Designing a helical minibinder for IF-2 subunit beta

The surface our binder covers is a helix with a greasy face of leucines and tyrosines, edged by charged residues and ending in a loop. It belongs to translation initiation factor IF-2 subunit beta from Thermoprotei. The binder has 66 residues in three helices.

Target sequence: MGDKDIFDYNVLLERLYESLPKKRVTETIEIPTLNIAHIGLQTQIRNFKEICDIIRREPRICMRFFLKELAARGTIDDSGIFTIYSRVSAQTLNALFRRFLMTYVRCSTCGSLHTVLIRQGKVWVIKCLACGAESPVKPI

Starting binder: SRAMRLAEKYTDELISLAKKNPDDYKKVLLKALKIMMKEAKKELGKEYDEEMEDFLKRMELIIKNN

Folding the sequences together gives this model.
């Protein structure tokens, strides 16, 4: 190991770079902020389908989680707007969405949001597309 | 040289920390690097040159941009 000024430093920088967790396309996933509107006694998430598509989840599965946690009724229209038939604060909706991400989207092994939900009868599994891990989850 | 030996030591330590902390490696490594920058100036004294400073700054950029 000779005394190689700038070349040796570049070798060390390359070692660090190659040793860090690899940047994945899905690590740049930008999940938009929930677009929440209150209309009378109802609450809408106006970009709901867009968000579900980004996290690769069926809108009906996502809706079921929200409605169950809120003990509320609601629907998704053709425009992808989720309407909840009660008045729910933005703070509550954002907290529920974060819980949904951590429970049903995020890979428990590597932390990536680049996952899919596989339903095989009574068994639901999160399959990570980034690291390949499969983790069972309780059906909603 | 002493600077190169220290640089290699720091590189190995950062790699080890990243392996131990895969979920929050950026925070852990940047904290460690801040300490290393201070220690490098003290340890090397007059041997702390522009090349060593550039090396440490480039390590920071690699970690931040990863």
């Amino acid at each position: 190991m000779g005394d190689k000024d700038i070349f040796d430093y570049n070798v060390l920088l390359e070692r660090l770079y190659e040793s860090l967790p690899k940047k994945r396309v899905t690590e740049t996933i930008e999940i938009p902020t929930l677009n929440i509107a209150h209309i009378g006694l109802q609450t809408q998430i106006r970009n709901f389908k867009e968000i579900c598509d980004i996290i690769r989840r069926e809108p009906r599965i996502c809706m079921r989680f929200f409605l169950k946690e809120l003990a509320a009724r609601g629907t998704i229209d053709d425009s992808g707007i989720f309407t909840i038939y009660s008045r729910v604060s933005a703070q509550t909706l954002n907290a529920l969405f974060r819980r949904f991400l951590m429970t049903y989207v995020r890979c428990s092994t590597c932390g990536s949001l680049h996952t899919v939900l596989i339903r095989q009868g009574k068994v639901w599994v999160i399959k990570c597309l980034a690291c390949g891990a499969e983790s069972p989850v309780k059906p909603i | 040289s002493r600077a190169m030996r220290l640089a290699e030591k720091y590189t190995d330590e950062l790699i080890s920390l990243a392996k131990k902390n895969p979920d929050d490696y950026k925070k852990v490594l940047l904290k460690a690097l801040k300490i290393m920058m201070k220690e490098a100036k003290k340890e090397l004294g007059k041997e702390y040159d522009e090349e060593m400073e550039d090396f440490l700054k480039r390590m920071e950029l690699i970690i931040k941009n990863n």

All structures here are predicted, and every verdict on binding is computed from them rather than measured. Each round mutates the reference, meaning the best binder so far, and only an improvement is carried forward.

Q: Binder Y25, in helix 2, meets the loop after the target helix. What does Y25->L do?

A: Predicted binding stays about level. Tyrosine rests against target L20 and P21, whereas leucine keeps only P21. Losing the ring seems to cost little here, and the reference stands.

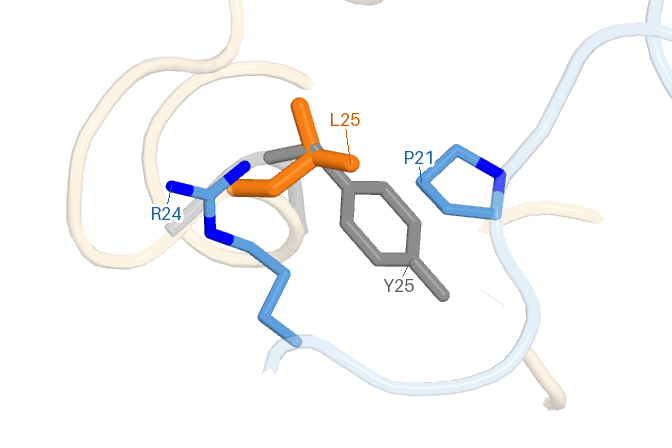
Y25->L near target P21 and R24, with the old binder overlaid on the new pose; old side chains are gray, new ones orange and target residues blue. Each close-up shows one of several predicted models, with close polar atoms joined by dashes; the text goes by what most predictions agree on, which may be fewer bonds.

Q: What about E8->F + L14->G, both in helix 1?

A: The pair is predicted to diminish binding. Binder E8 touches target L12 and forms a salt bridge with target R15, while binder L14 grazes target L16. The variant cannot be placed reliably. Phenylalanine removes the charge and glycine may loosen the helix, so either could be responsible.

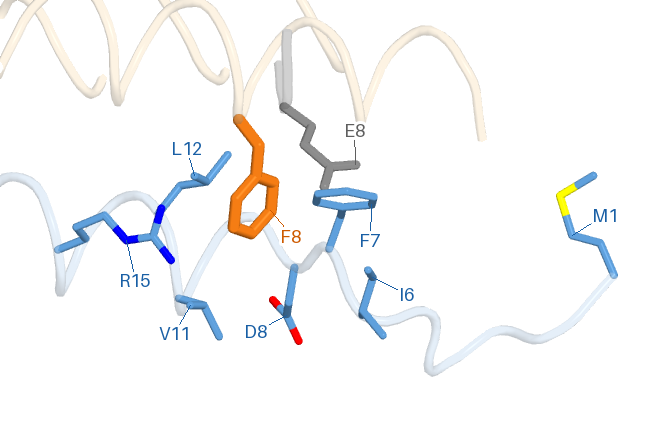
E8->F amid target residues including F7, D8, V11, L12 and R15.

Q: How does I62->V, one carbon shorter, fare in helix 3?

A: Modelled binding is essentially unchanged. Isoleucine spans target L13, L16 and Y17. Valine gives up L13 but holds the others, apparently covering enough of this hydrophobic face.

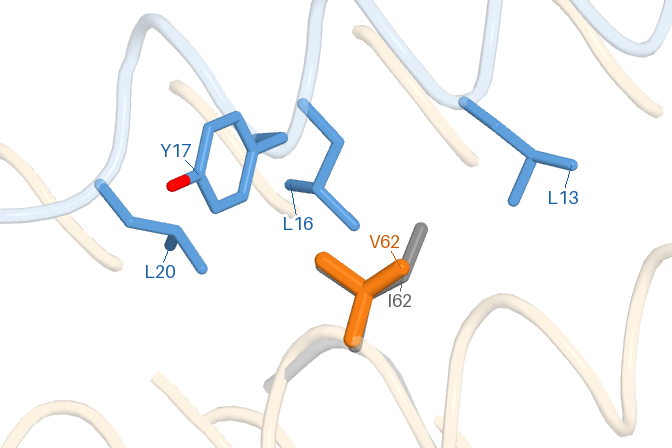
I62->V against target L13, L16, Y17 and L20.

Q: What follows from S1->N + I15->W + D23->W?

A: Together they are expected to diminish binding. Binder I15, in helix 1, nestles among target R15, L16 and S19, while binder loop residues S1 and D23 make little or no contact. Crowding by tryptophan at 15 is a plausible cause, but it is not tested alone and the variant's placement is uncertain.

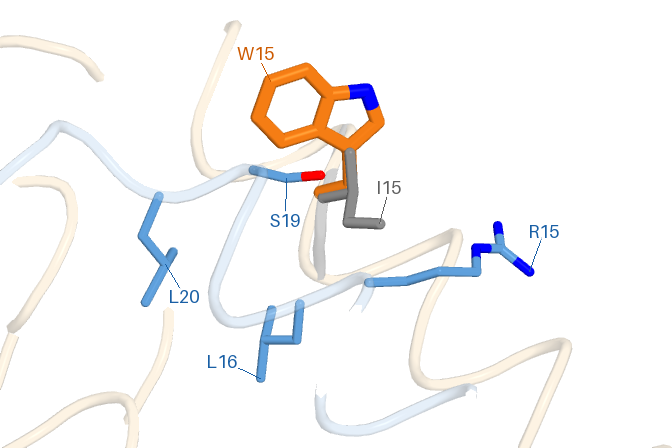
I15->W overlaid on the earlier pose, beside target R15, L16, S19 and L20.

Q: And A18->F + D23->T + N66->L?

A: Computed binding holds steady. In helix 1, F18 reaches target L20 and P21, where alanine only brushes L20. At the binder's tail, L66 keeps target L20 but cannot make asparagine's hydrogen bond to the P21 backbone. T23 has no lasting contact. Meanwhile binder Y25 loses target L20 and binder I63 loses target L16, so gains and losses may cancel.

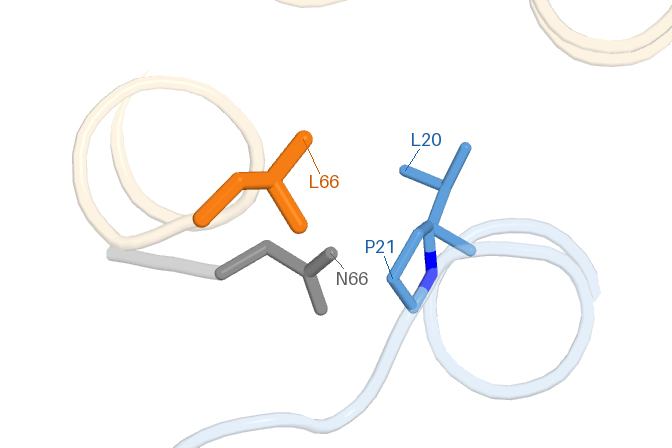
N66->L by target L20 and P21, with the old binder overlaid on the new pose.

Q: Where does M4->L + D23->Y + L29->G take us?

A: To about the same predicted binding. In helix 1, L4 retains methionine's contacts with target D8 and Y9 and adds F7. Binder positions 23 and 29 lose faint touches of target R106 and L20 respectively, and binder I63 leaves target L16. Leucine seems a workable hydrophobic substitute at 4.

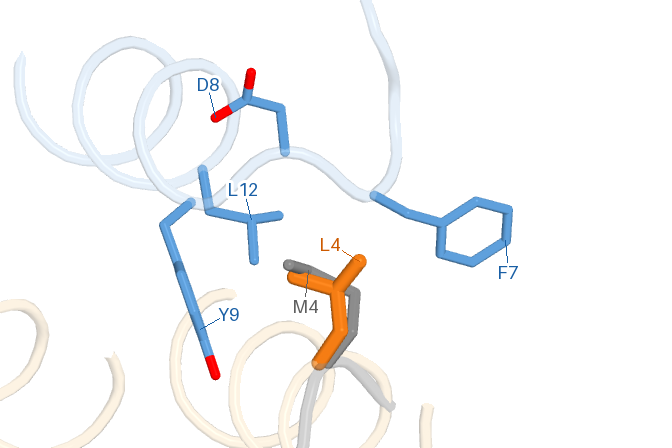
M4->L by target F7, D8, Y9 and L12, with the old binder overlaid on the new pose.

Q: Suppose we shorten side chains in helices 1 and 3, with I15->V + E51->D?

A: No real shift in binding is predicted. V15 keeps target L16 and S19 but releases R15, which binder T11 picks up. D51 stays on target Y9, adds M1 and escapes glutamate's closeness to the like charge of target D5, without a net benefit.

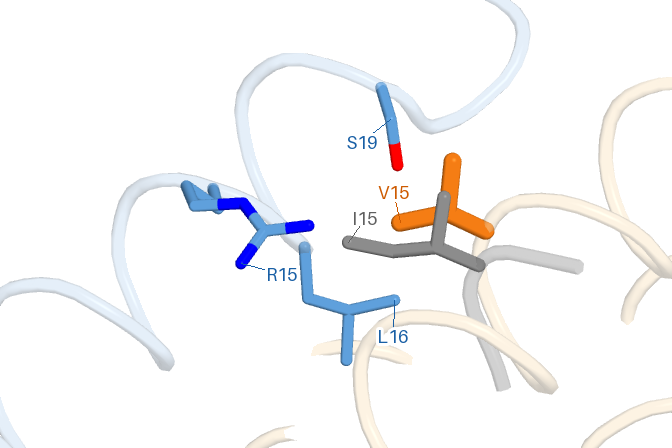
I15->V with target R15, L16 and S19.

Q: What happens with A3->P + E51->D + R58->N?

A: This set is predicted to boost binding and becomes the reference. Helix 3 now engages a target strand. D51 keeps target Y9, leaves D5, meets Q120 and hydrogen-bonds to the G121 backbone. N58 keeps target L13 and trades arginine's hydrogen bond to N10 for one to the L117 backbone. Binder D54 gains a salt bridge with target R119, though near the like charge of E58. Binder position 3 still only skims target Y9.

Short polar side chains may suit the strand's exposed backbone, but no single mutation can take the credit.

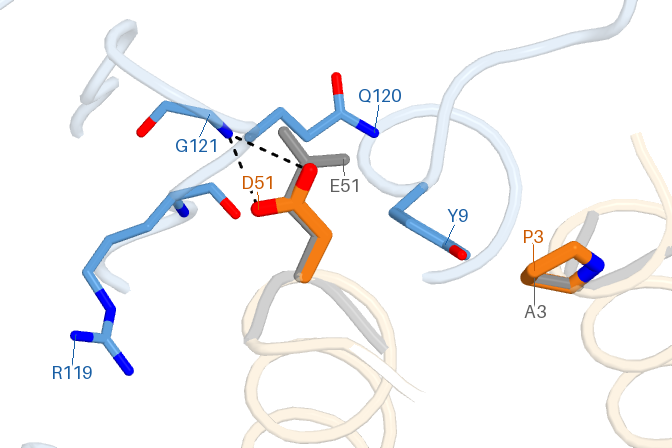
E51->D + A3->P with target Y9, R119, Q120 and G121, the old binder overlaid on the new pose.

Q: From there, what does D54->S + I63->R do in helix 3?

A: It is predicted to diminish binding sharply, and no dependable complex emerges. Serine cannot supply D54's salt bridge to target R119, and arginine puts a charge where I63 lies against the hydrophobic target L16. Either change could matter.

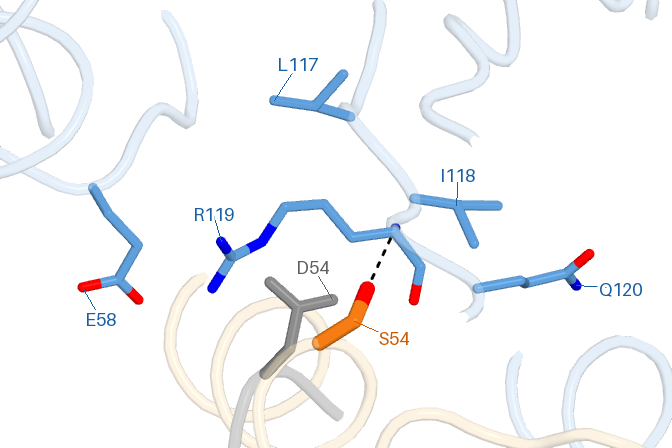
D54->S near target E58 and L117 through Q120.

Q: How about D24->N + Y25->F + N58->R?

A: Expected binding diminishes, with no trustworthy placement. Binder D24 has no regular partner, and phenylalanine preserves the ring that meets target L20 and P21. Suspicion therefore falls on losing N58's bond to the target L117 backbone, although that remains an inference.

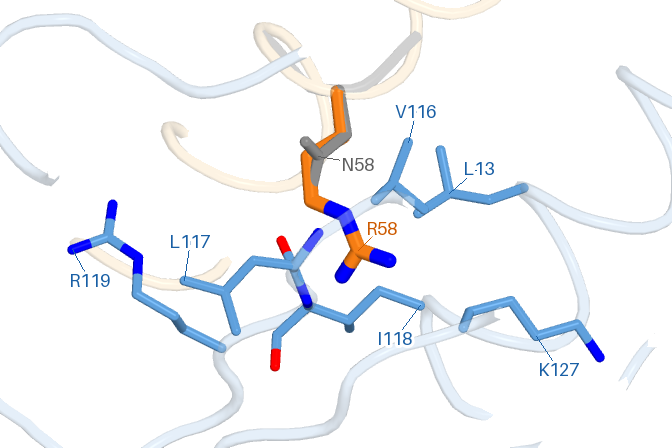
N58->R overlaid on the earlier pose, near target L13, V116 through R119, and K127.

Q: What do you expect from Y25->W alone?

A: A large boost in binding is predicted, and W25 joins the reference. Like tyrosine, it lies against target L20 and P21, and its broader ring may cover them better. Farther away, binder D51 and D54 gain contacts with target Q120, and D54 bonds to the target G121 backbone. D54 also leaves both the repulsion of target E58 and its salt bridge with R119, while binder E8 loses its bridge to target R15. The mutation earns the credit, but the contacts do not settle why.

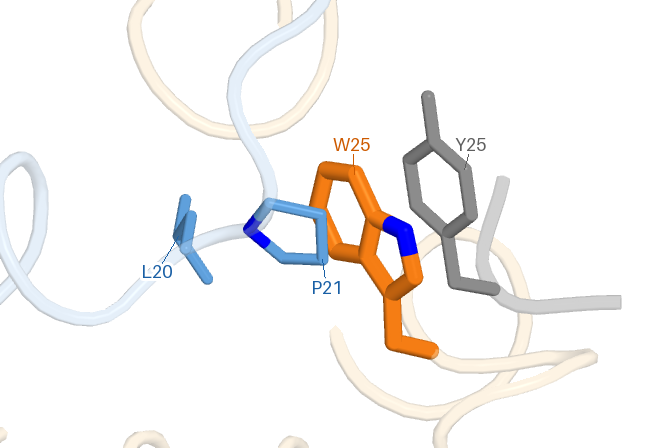
Y25->W against target L20 and P21.

Q: And changing both ends of the binder, with P3->V + N66->L?

A: This is predicted to boost binding greatly, and both mutations are kept. N66, in this reference, touches target Y17; leucine gathers target Y17, L20 and L129 into a hydrophobic cluster. Binder L29 gains target L20, binder I62 gains target I118, and binder E8 recovers its salt bridge. V3 hardly reaches target Y9, like proline, though it may alter the start of the helix. N66->L was part of a neutral set earlier, so any benefit may depend on helix 3 already lying by the strand.

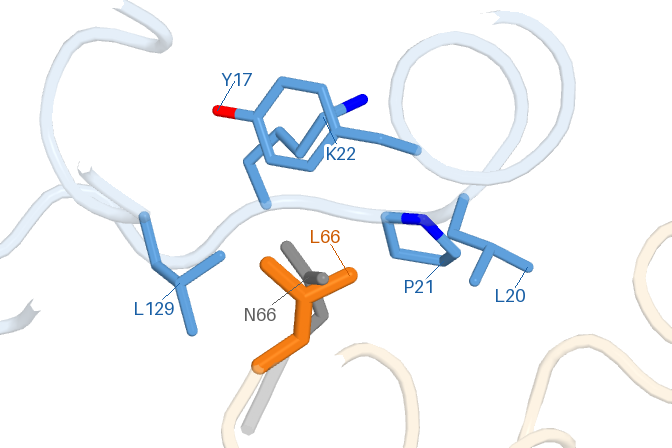
N66->L among target Y17, L20, P21, K22 and L129.

Q: What does W25->Y + L66->N do now?

A: Predicted binding diminishes steeply. Y25 still meets target L20 and P21, but N66 abandons target Y17 and L129, keeping L20 and bonding to the P21 backbone. Binder D51 and D54 lose contacts with target Q120, and D54 returns to target R119 and E58. The larger or greasier residues seem to support the whole arrangement, and the reference retains them.

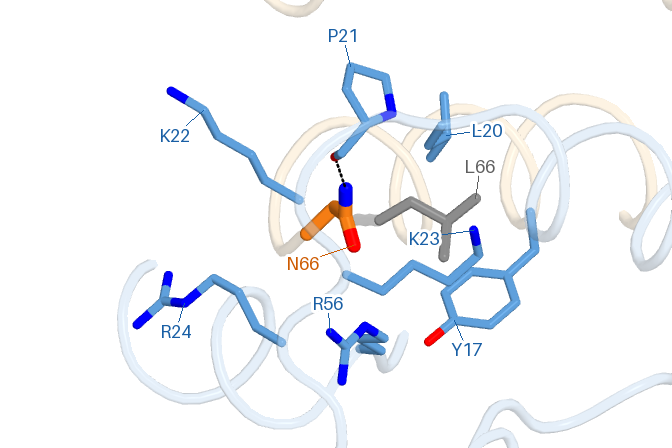
L66->N with target Y17, L20 through R24, and R56.

Q: What comes of E8->P + I15->L + L61->E?

A: The trio is predicted to diminish binding severely, leaving the pose unresolved. Proline removes E8's salt bridge to target R15 and may kink helix 1. Leucine reshapes the side chain facing target R15, L16 and S19, and glutamate brings charge to where L61 meets target V116. Their effects cannot be separated.

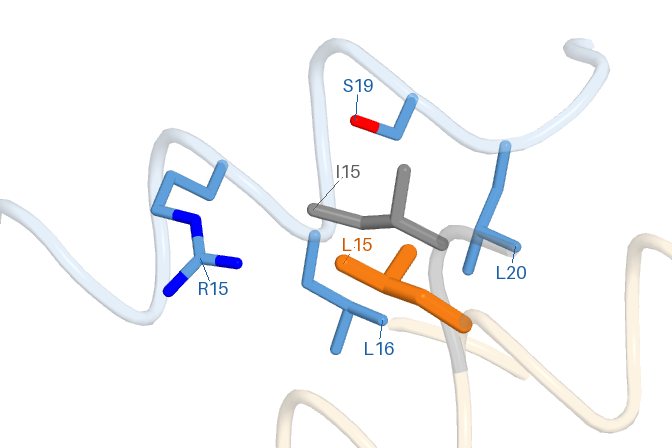
I15->L beside target R15, L16, S19 and L20.

Q: How does N58->G + L61->M fare in helix 3?

A: Modelled binding is greatly diminished. N58 leans on target L13 and I118 and hydrogen-bonds to Q120 and the R119 backbone; glycine merely skims L13 and I118. Methionine preserves leucine's contact with target V116, so glycine is the likelier cause, through lost bonds or a floppier helix.

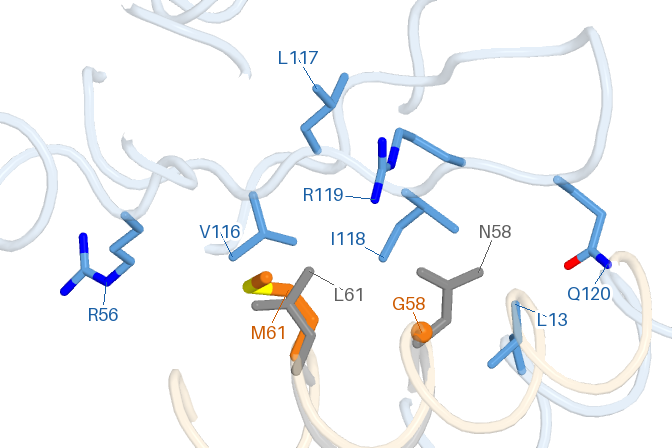
N58->G + L61->M with target L13, R56 and V116 through Q120.

Q: What if helix 3 takes D51->F + D54->W?

A: Binding is expected to diminish markedly, and the variant has no reliable placement. D51 touches target Y9 and makes a backbone hydrogen bond with Q120, while D54 meets target Q120 and bonds to the G121 backbone. Bulky rings probably crowd this close polar junction.

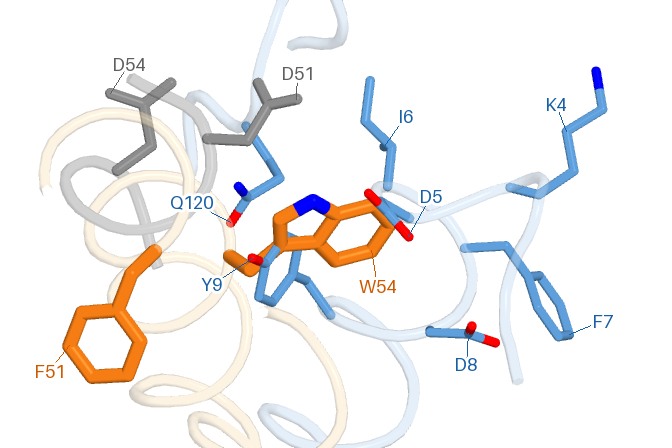
D51->F + D54->W overlaid on the earlier pose, near target K4 through Y9 and Q120.

The best design overall carries A3->V + Y25->W + E51->D + R58->N + N66->L, a combination predicted to boost binding greatly over the start.

Final binder: SRVMRLAEKYTDELISLAKKNPDDWKKVLLKALKIMMKEAKKELGKEYDEDMEDFLKNMELIIKNL

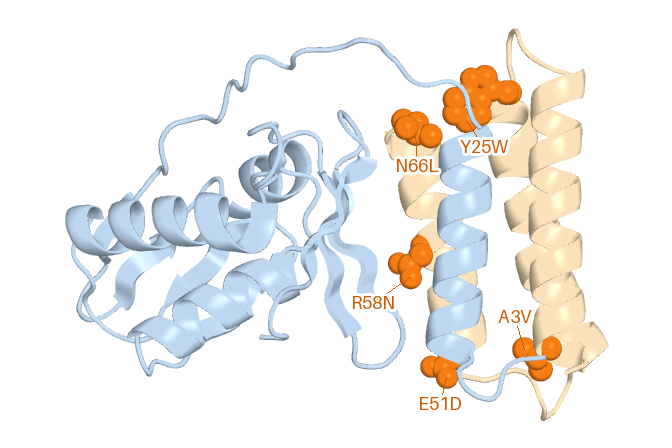
The final complex, with the target pale blue, the binder pale orange and side chains that differ from the start as orange spheres.

For this target, the predictions favor a hydrophobic face over the helix at target Y9, L12, L13, L16 and Y17, supplied by binder M4, A7, T11, I15, F55, M59, I62 and I63. Beside it, acidic binder E8 and D12 pair with target R15. Conservative swaps such as leucine at 4 or valine at 15 or 62 appear tolerated in the starting design.

They also favor tryptophan at binder 25 over target L20 and P21 and, with less direct evidence, leucine at 66 against target Y17, L20 and L129. Along target V116 through G121, they favor a nonpolar residue at binder 61 and short polar residues at 51, 54 and 58. Judging from combined mutations, the things to avoid are bulky rings at 15, 51 and 54, charges at 61 and 63, loss of the acid at 8 or the asparagine at 58, and proline or glycine in the middle of helix 1.